# Fitting a helical minibinder to an FHA domain

A protein surface that mixes hydrophobic side chains, acidic groups and exposed backbone poses a chemical problem: a binder must cover the nonpolar parts while giving any polar group it buries a replacement for water. Here that surface belongs to an FHA domain-containing protein from Actinomycetota, and the binder is a helical protein of 80 residues.

Target sequence: MRCRRCGHENAPGANYCSSCGAALVGIDDTTVALAAIEDRQELEAELGNLLTELPAGMGMLVVRRGPNAGSTYVLDADTTTVGRHPDSDLFLDDVTVSRRHAVIRRASPETYEIADVGSLNGTYVDHVRIESAPLQDMNEIQIGRFVLTFVLGSGSAAPASAANRDEGHT

Starting binder: SIMEEIIRRLMKPNITAEEVAELAKEFARREGMSYEDALRELMSRALEERRQSGDASYRRRANNTYVLLLQALAELKAQQ

Folding the sequences together gives this model.
């Protein structure tokens, strides 16, 4: 199966490119629609319903492929740095990740953006190389060999609530 | 304080979901609050620990602890 992002030939039945981490499932239009529905349902099952308890509008990254697949990272801050540098907020310790690779910003209370900050291997959102892009629920992000899914808490199925969003005055 | 003791134990390397749940229950008993309230308090503190730390390993542990606490909260709510 040939990767549309990087052109690498992958083993039959692979779900993600072994070279660049791009999803291989999106080649067939019919398969893409069914796979997206199944991916959301499967991800929610893997997470054990924790998305319903994550505050509304709070973003989370789920590592789908890479050395620490299955790991999650909560995007509670206005700015989250991503890279191999020890001071990165999201520390992806792999040689395919630049020291300062990308930044995820909470552009408003309801929205996130990702920007590549001069990485060697680029930053991809839904298989497209980007300099800067908004993030939507279930977007796939590729950084080096890591493939992550961006998800929003309770924005997918749970009613909005006045969660602990406003930490307020100290 | 009880919070500082519990947080230190929650941040140990390779902590398991079972250990996180037990520490949250211990925190709840010692503070006189519900298990749910304890989970929420510890979740808030874990994020604060991550924001305060300049150590990448510690930030990873704080994130992992937050996720395990969130999972425990989700499991608790599913049983209700």
């Amino acid at each position: 199966m040939r990767c549309r992002r990087c052109g690498h030939e992958n083993a039959p039945g692979a779900n993600y490119c072994s070279s660049c981490g791009a999803a291989l499932v999106g080649i067939d239009d019919t398969t893409v629609a069914l796979a997206a529905i199944e991916d959301r349902q499967e991800l929610e099952a893997e997470l054990g319903n924790l998305l319903t308890e994550l505050p509304a509008g709070m973003g989370m990254l789920v590592v789908r492929r890479g050395p620490n697949a299955g790991s999650t990272y909560v995007l509670d801050a206005d700015t989250t740095t991503v890279g191999r540098h020890p001071d990165s907020d999201l520390f992806l310790d792999d040689v395919t990740v630049s020291r300062r690779h990308a930044v995820i910003r909470r552009a408003s209370p309801e929205t996130y953006e990702i920007a590549d900050v001069g990485s060697l291997n680029g930053t991809y959102v839904d298989h497209v190389r980007i300099e800067s892009a908004p993030l939507q629920d279930m977007n796939e992000i590729q950084i080096g060999r890591f493939v992550l899914t961006f998800v929003l808490g309770s924005g997918s199925a749970a009613p909005a609530s006045a969660a602990n969003r406003d930490e307020g005055h100290t | 304080s009880i919070m500082e003791e519990i947080i230190r134990r929650l941040m140990k390397p390779n902590i398991t979901a079972e250990e996180v749940a037990e520490l949250a229950k211990e925190f709840a008993r010692r503070e006189g609050m519900s298990y749910e309230d304890a989970l929420r308090e510890l979740m808030s503190r874990a994020l604060e620990e991550r924001r305060q730390s300049g150590d990448a390993s510690y930030r990873r542990r704080a994130n992992n602890t937050y996720v395990l606490l969130l999972q425990a909260l989700a499991e608790l709510k599913a049983q209700q």

All structures and effects here come from computing and comparing models of the complex, and none is measured. Each design applies one or more substitutions to the running best, initially the starting binder, and is judged against it.

## 1. Alanine 56 to isoleucine

Ala56, on the binder's fourth helix, rests against the target's Phe91. Enlarging it to isoleucine is predicted to be neutral. Ile56 reaches the target's Pro86 as well as Phe91, but the added contact brings no evident advantage, and alanine stays.

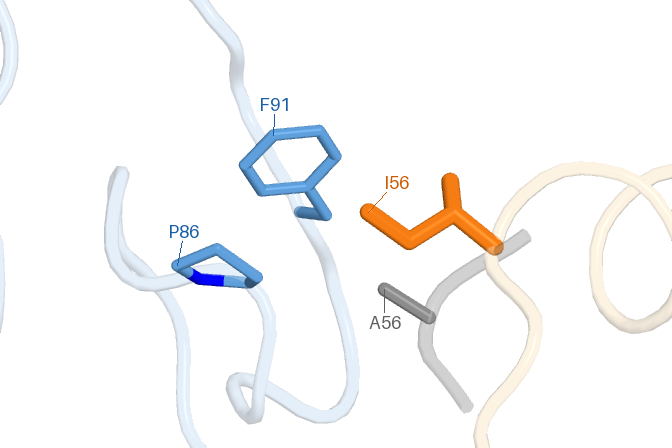
Alanine 56 to isoleucine, with the old side chain in gray, the new one in orange and the target's Pro86 and Phe91 in blue. The close-ups each come from a single predicted structure, whose polar contacts are dashed; a bond that most other predictions lack is treated as absent in the text.

## 2. Tyrosine 66 to leucine

The binder's Tyr66 lies against Val74, in a strand of the target. With leucine in its place, the predicted effect is negative. Leu66 still touches Val74, so the aromatic ring may simply cover this patch more fully. Tyrosine is retained.

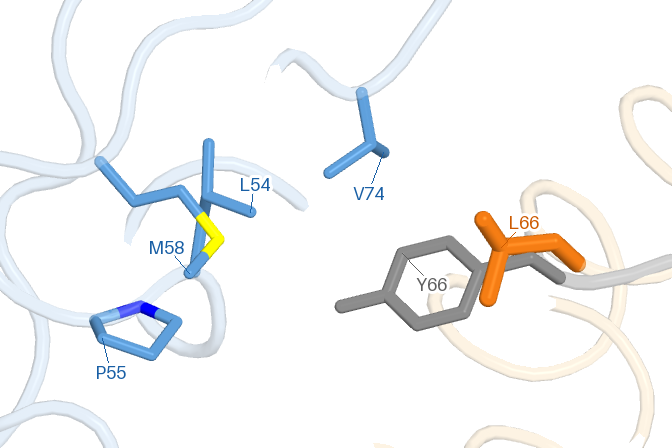
Tyrosine 66 to leucine, beside the target's Leu54, Pro55, Met58 and Val74.

## 3. Aspartate 37 to threonine

Asp37, on the binder's third helix, has no lasting contact with the target. Threonine is predicted to be tolerated, without gain, and is not kept. Thr37 also stays out of the interface, although the binder's Ala74 now meets the target's Asn49.

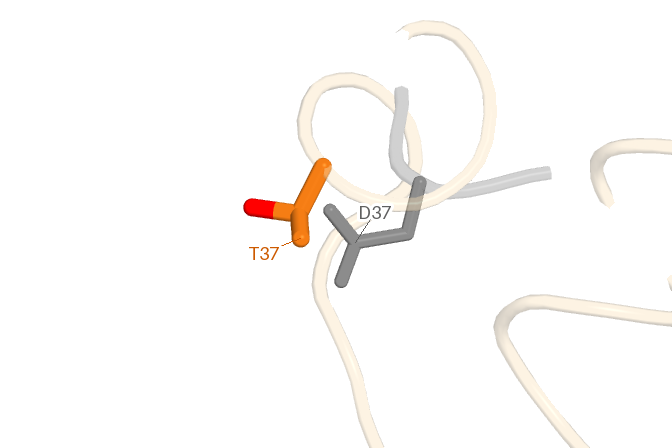
Aspartate 37 to threonine, with no target residue near enough to draw.

## 4. Arginine 59 to isoleucine

From the fourth helix, the binder's Arg59 hydrogen bonds to the backbone of Pro86 and Asp87 in a target loop. Isoleucine is predicted to be severely damaging, and the binder can no longer be placed reliably. A short hydrocarbon side chain cannot donate hydrogen bonds or complement an acidic loop, which probably explains the loss. Arginine stays.

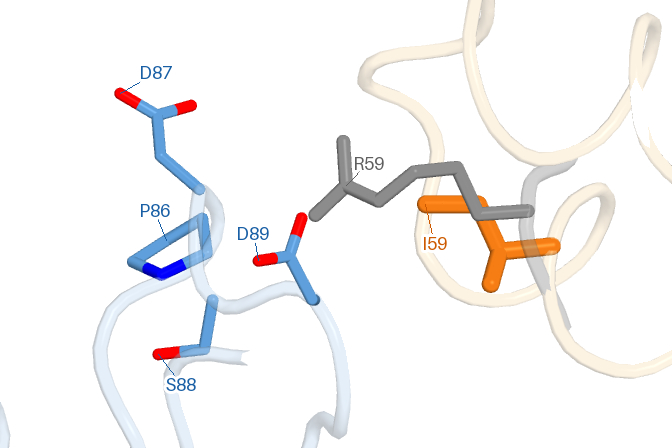
Arginine 59 to isoleucine, with the target's Pro86, Asp87, Ser88 and Asp89.

## 5. Glutamate 31 to arginine, glutamate 48 to arginine and glutamine 71 to lysine

These binder residues sit on the second, third and fourth helices respectively, and none consistently touches the target. Together the substitutions are predicted to be strongly beneficial, and this design becomes the running best.

Lys71 now leans on the target's Leu50, while neither arginine makes a stable contact. The binder's Asn63 settles against target Val74 but loses its hydrogen bond to the backbone of target Thr72, and the binder's Arg50 loses its bond to the Val74 backbone. A more positive binder may suit this acidic target, but no single substitution can be credited.

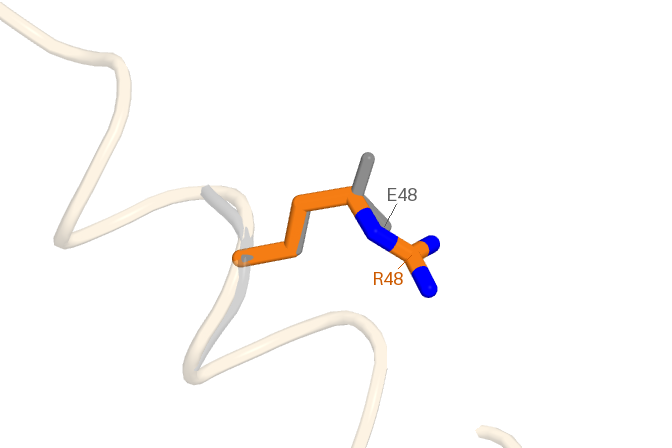
Glutamate 48 to arginine, with the old binder overlaid on the new pose and no target residue close enough to show.

## 6. Arginine 31 to glutamate

This design reverts only the binder's Arg31, which lies outside the interface. The reversal is predicted to be neutral, and Glu31 finds no regular partner either. The preceding gain therefore seems not to require Arg31, though it remains in the running best.

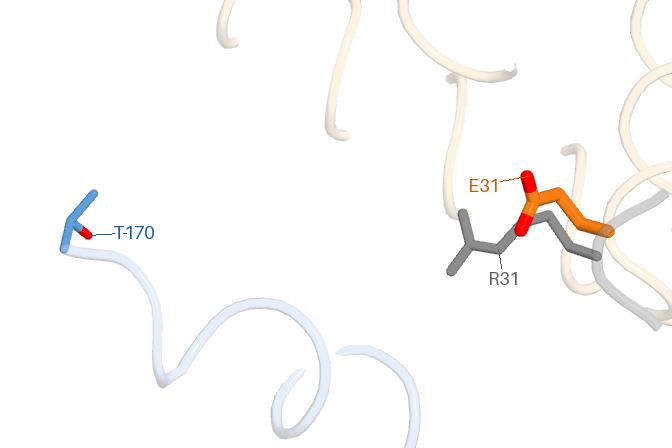
Arginine 31 to glutamate, with the target's Thr170.

## 7. Arginine 60 to glutamine

The binder's Arg60 hydrogen bonds to the target backbone at Pro86 and Ser88 and lies against Asp89 and Phe91 of the same loop. Glutamine is predicted to be deleterious, so arginine stays.

The binder shifts, leaving Gln60 only grazing the target's Ser71. Among other rearrangements, the binder's Arg59 loses the salt bridge it makes with target Asp89 in the running best. Arginine's reach and charge probably help hold the helix against this loop.

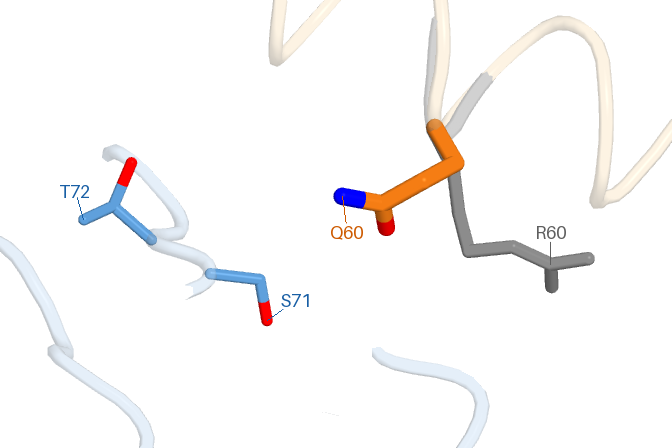
Arginine 60 to glutamine, near the target's Ser71 and Thr72, with the old binder overlaid on the new pose.

## 8. Arginine 50 to leucine, arginine 59 to tyrosine and lysine 71 to methionine

The binder's Arg50 and Arg59 form salt bridges with the target's Asp76 and Asp89 respectively, and its Lys71 touches target Leu50. The predicted effect of replacing all three is strongly negative, and the design is dropped. No dependable binding arrangement emerges. Removing the partners of the aspartates is a plausible cause, although the substitutions cannot be judged separately.

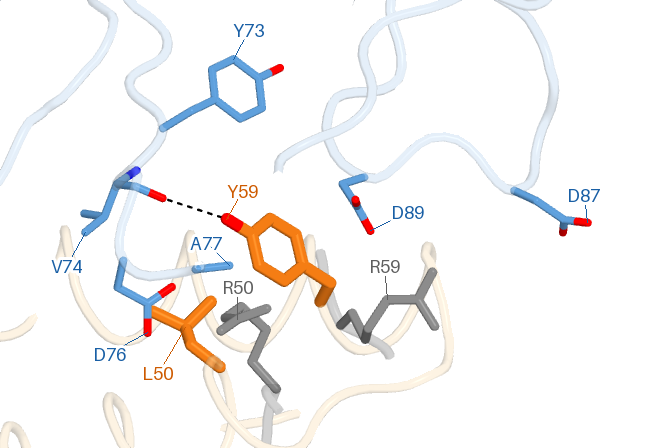
Arginine 59 to tyrosine and arginine 50 to leucine, with the target's Tyr73, Val74, Asp76, Ala77, Asp87 and Asp89.

## 9. Asparagine 63 to isoleucine

The binder's Asn63 nestles against the target's Tyr73 and Val74 and hydrogen bonds to the Val74 backbone. Isoleucine is predicted to be damaging and is not adopted. Ile63 keeps only the Tyr73 contact. Exposed strand backbone offers hydrogen bonds that an amide can satisfy and a hydrocarbon cannot, which likely favors asparagine despite the hydrophobic neighbors.

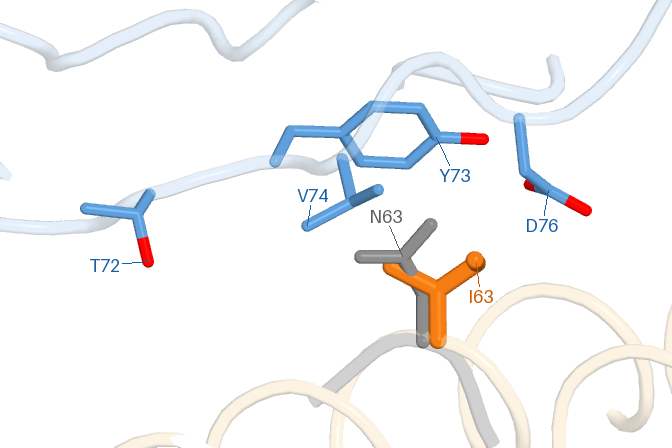
Asparagine 63 to isoleucine, alongside the target's Thr72, Tyr73, Val74 and Asp76.

## 10. Lysine 77 to asparagine

Near the end of the fourth helix, the binder's Lys77 rests on the target's Glu53. Substituting asparagine is predicted to be highly deleterious, so lysine remains. Yet Asn77 still touches Glu53 and even adds a hydrogen bond to it. Losing a positive charge may matter, but the contacts do not explain so large an effect.

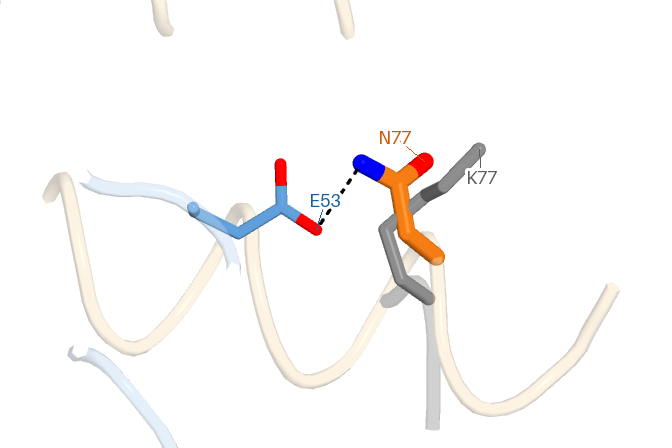
Lysine 77 to asparagine, next to the target's Glu53.

## 11. Arginine 51 to alanine

The binder's Arg51, initially in a salt bridge with the target's Asp76, only brushes it in the running best. Trimming it to alanine is predicted to be advantageous, and the substitution is carried forward. Ala51 makes no persistent contact, while its neighbor Arg50 now sits snugly against Asp76. Perhaps the second arginine was crowding the first.

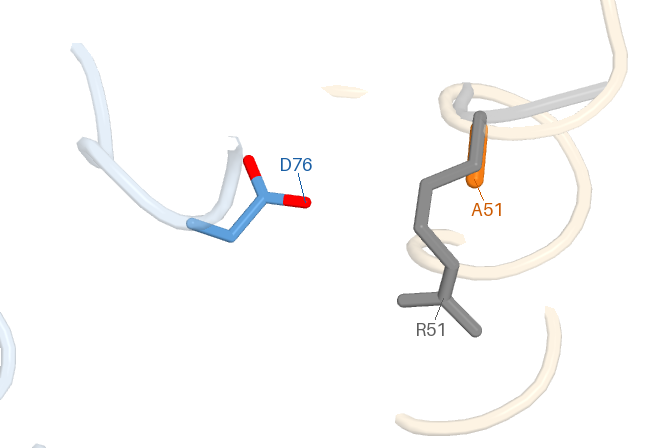
Arginine 51 to alanine, with the target's Asp76.

## 12. Arginine 50 to lysine

On the third helix, the binder's Arg50 touches the target's Asp76 and Ala77, forming a salt bridge with the aspartate. With lysine the predicted effect is positive, giving a new running best.

Lys50 preserves the salt bridge, lies against target Tyr73 and hydrogen bonds to the backbone of target Val74. The binder's Asn63 regains its bond to the backbone of target Thr72, while binder Ala74 and Lys77 ease away from target Asn49 and Glu53. Lysine's compact charged tip may fit better between the strand and the aspartate.

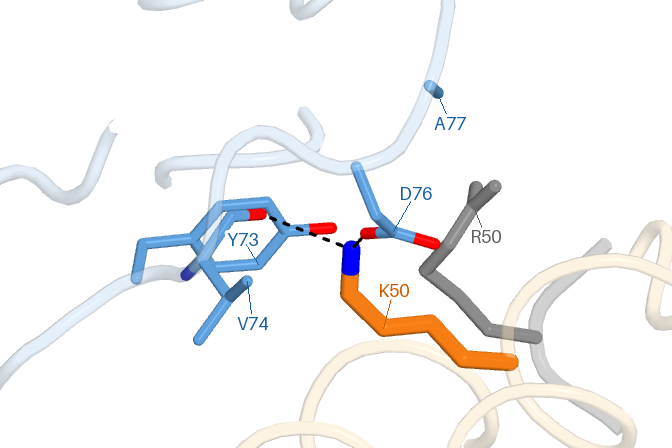
Arginine 50 to lysine, among the target's Tyr73, Val74, Asp76 and Ala77.

## 13. Valine 67 to glycine, leucine 70 to alanine and lysine 71 to glycine

The binder's Leu70 presses against Leu50, Glu53 and Leu54 of the target, while its neighbors Val67 and Lys71 make only glancing contacts. Shrinking all three is predicted to be very damaging, and the running best is unchanged.

The binder moves: Ala70 retains only target Leu50, Gly67 skims target Thr72, and Gly71 has no stable partner. Lost hydrophobic contact and glycine's tendency to destabilize helices could both contribute.

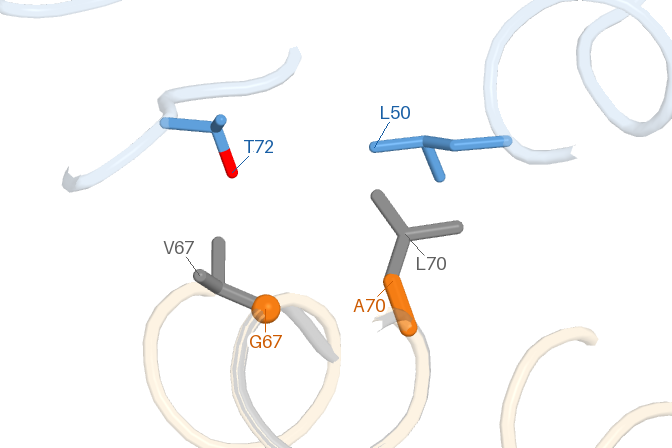
Leucine 70 to alanine and valine 67 to glycine, near the target's Leu50 and Thr72, with the old binder overlaid on the new pose.

## 14. Leucine 70 to glutamate

Here the binder's Leu70, seated against the target's Leu50, Glu53 and Leu54, changes alone. Glutamate has a strongly negative predicted effect, and no convincing complex forms in the model. Placing a carboxylate among leucines and beside another glutamate probably incurs both a dehydration penalty and charge repulsion. Leucine is kept.

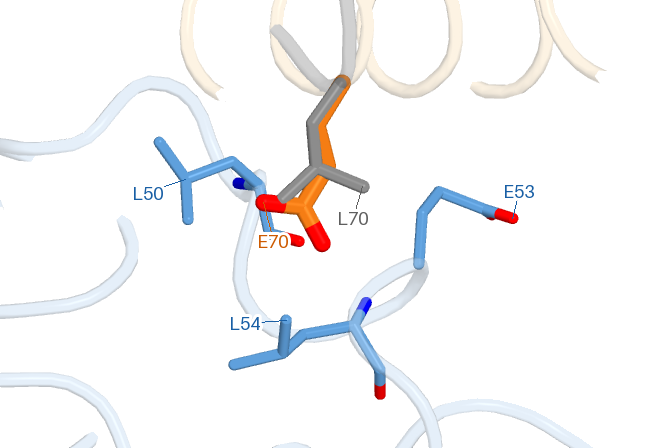
Leucine 70 to glutamate, overlaid on the earlier pose, with the target's Leu50, Glu53 and Leu54.

## 15. Lysine 50 to aspartate, arginine 60 to leucine and alanine 74 to methionine

The binder's Lys50 pairs with target Asp76, its Arg60 bonds to the target backbone at Pro86 and Ser88, and its Ala74 lightly touches the region around target Leu50. The combination is predicted to be severely deleterious and is discarded.

The binder's position becomes uncertain. Asp50 would face a like charge and Leu60 could not supply arginine's hydrogen bonds, but Met74 may also contribute.

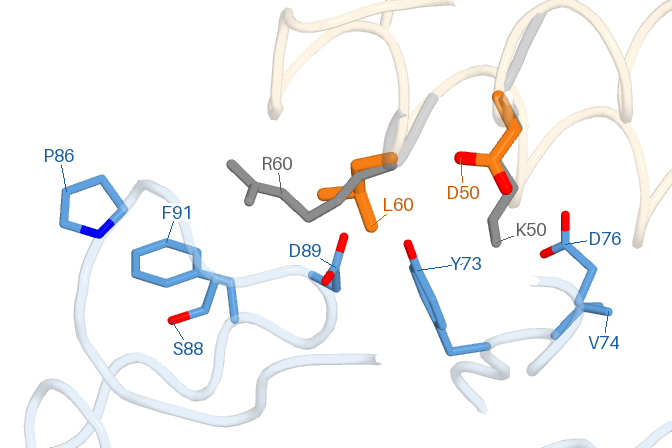
Arginine 60 to leucine and lysine 50 to aspartate, overlaid on the earlier pose, with target residues including Val74, Asp76, Pro86, Ser88 and Phe91.

## 16. Lysine 71 to glutamine

The binder's Lys71 now only grazes the target's Leu47 and Leu50. Restoring glutamine is predicted to be neutral, so lysine stays. Gln71 rests on target Leu50, and binder Lys77 again meets target Glu53.

With the reversions at 31 and 71 both neutral, the binder's Arg48 becomes a likely source of the gain in design 5, perhaps through long-range attraction. That substitution is never tested alone, however.

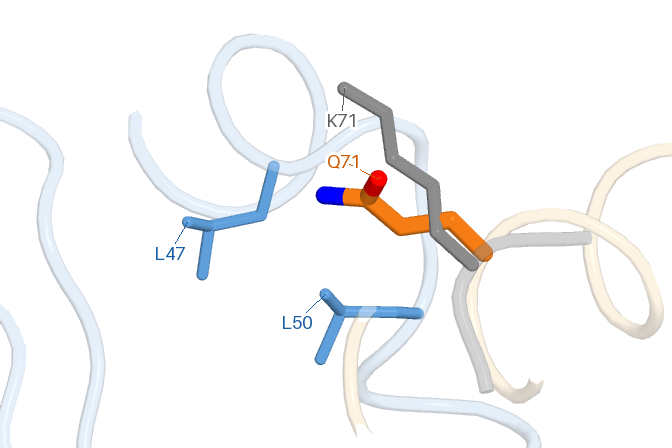
Lysine 71 to glutamine, beside the target's Leu47 and Leu50.

## 17. Arginine 40 to tyrosine

From the third helix, the binder's Arg40 forms a salt bridge with the target's Glu53. Tyrosine is predicted to be tolerated but no better, and is not adopted. Tyr40 hardly reaches Glu53, but the binder's Lys77 takes over the salt bridge, which may offset the loss.

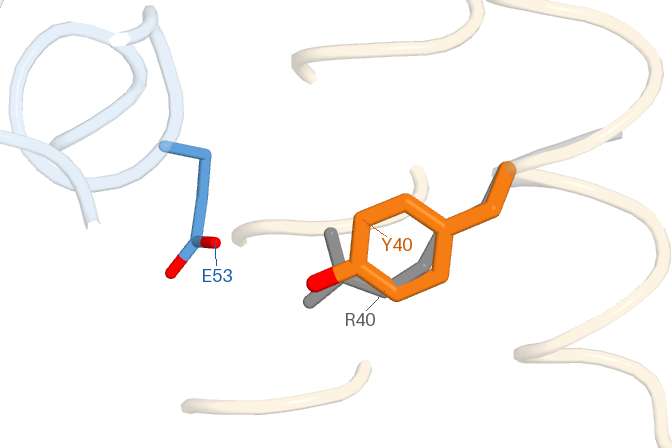
Arginine 40 to tyrosine, with the target's Glu53.

## What the predictions favor

The best overall is design 12, predicted to be far better than the starting binder. It carries glutamate 31 to arginine, glutamate 48 to arginine, arginine 50 to lysine, arginine 51 to alanine and glutamine 71 to lysine.

Final binder: SIMEEIIRRLMKPNITAEEVAELAKEFARRRGMSYEDALRELMSRALREKAQSGDASYRRRANNTYVLLLKALAELKAQQ

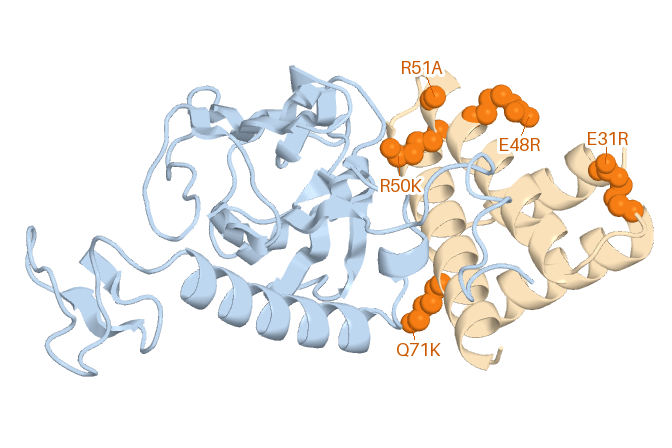
The final complex, with the target in pale blue, the binder in pale orange and side chains that differ from the start as orange spheres.

The predictions favor matching each part of the site with its own chemistry. The target loop from Pro86 to Phe91 calls for long, positive hydrogen bond donors, supplied by the binder's Arg59 and Arg60. The target strand from Thr72 to Val74, with nearby Asp76, suits an amide at binder position 63, an aromatic ring at 66 and lysine at 50, with a small neighbor at 51. The target's Leu50 and Leu54 favor a substantial hydrophobic side chain such as leucine at binder position 70.

Around this core, the models prefer lysine at binder position 77 and possibly arginine at 48, while positions 31, 37, 40, 56 and 71 tolerate the single substitutions tried. They disfavor replacing the polar side chains at 59 or 63 with hydrocarbon, shortening Arg60 to glutamine, stripping positions 67, 70 and 71 together, and placing an acid against the target's leucines.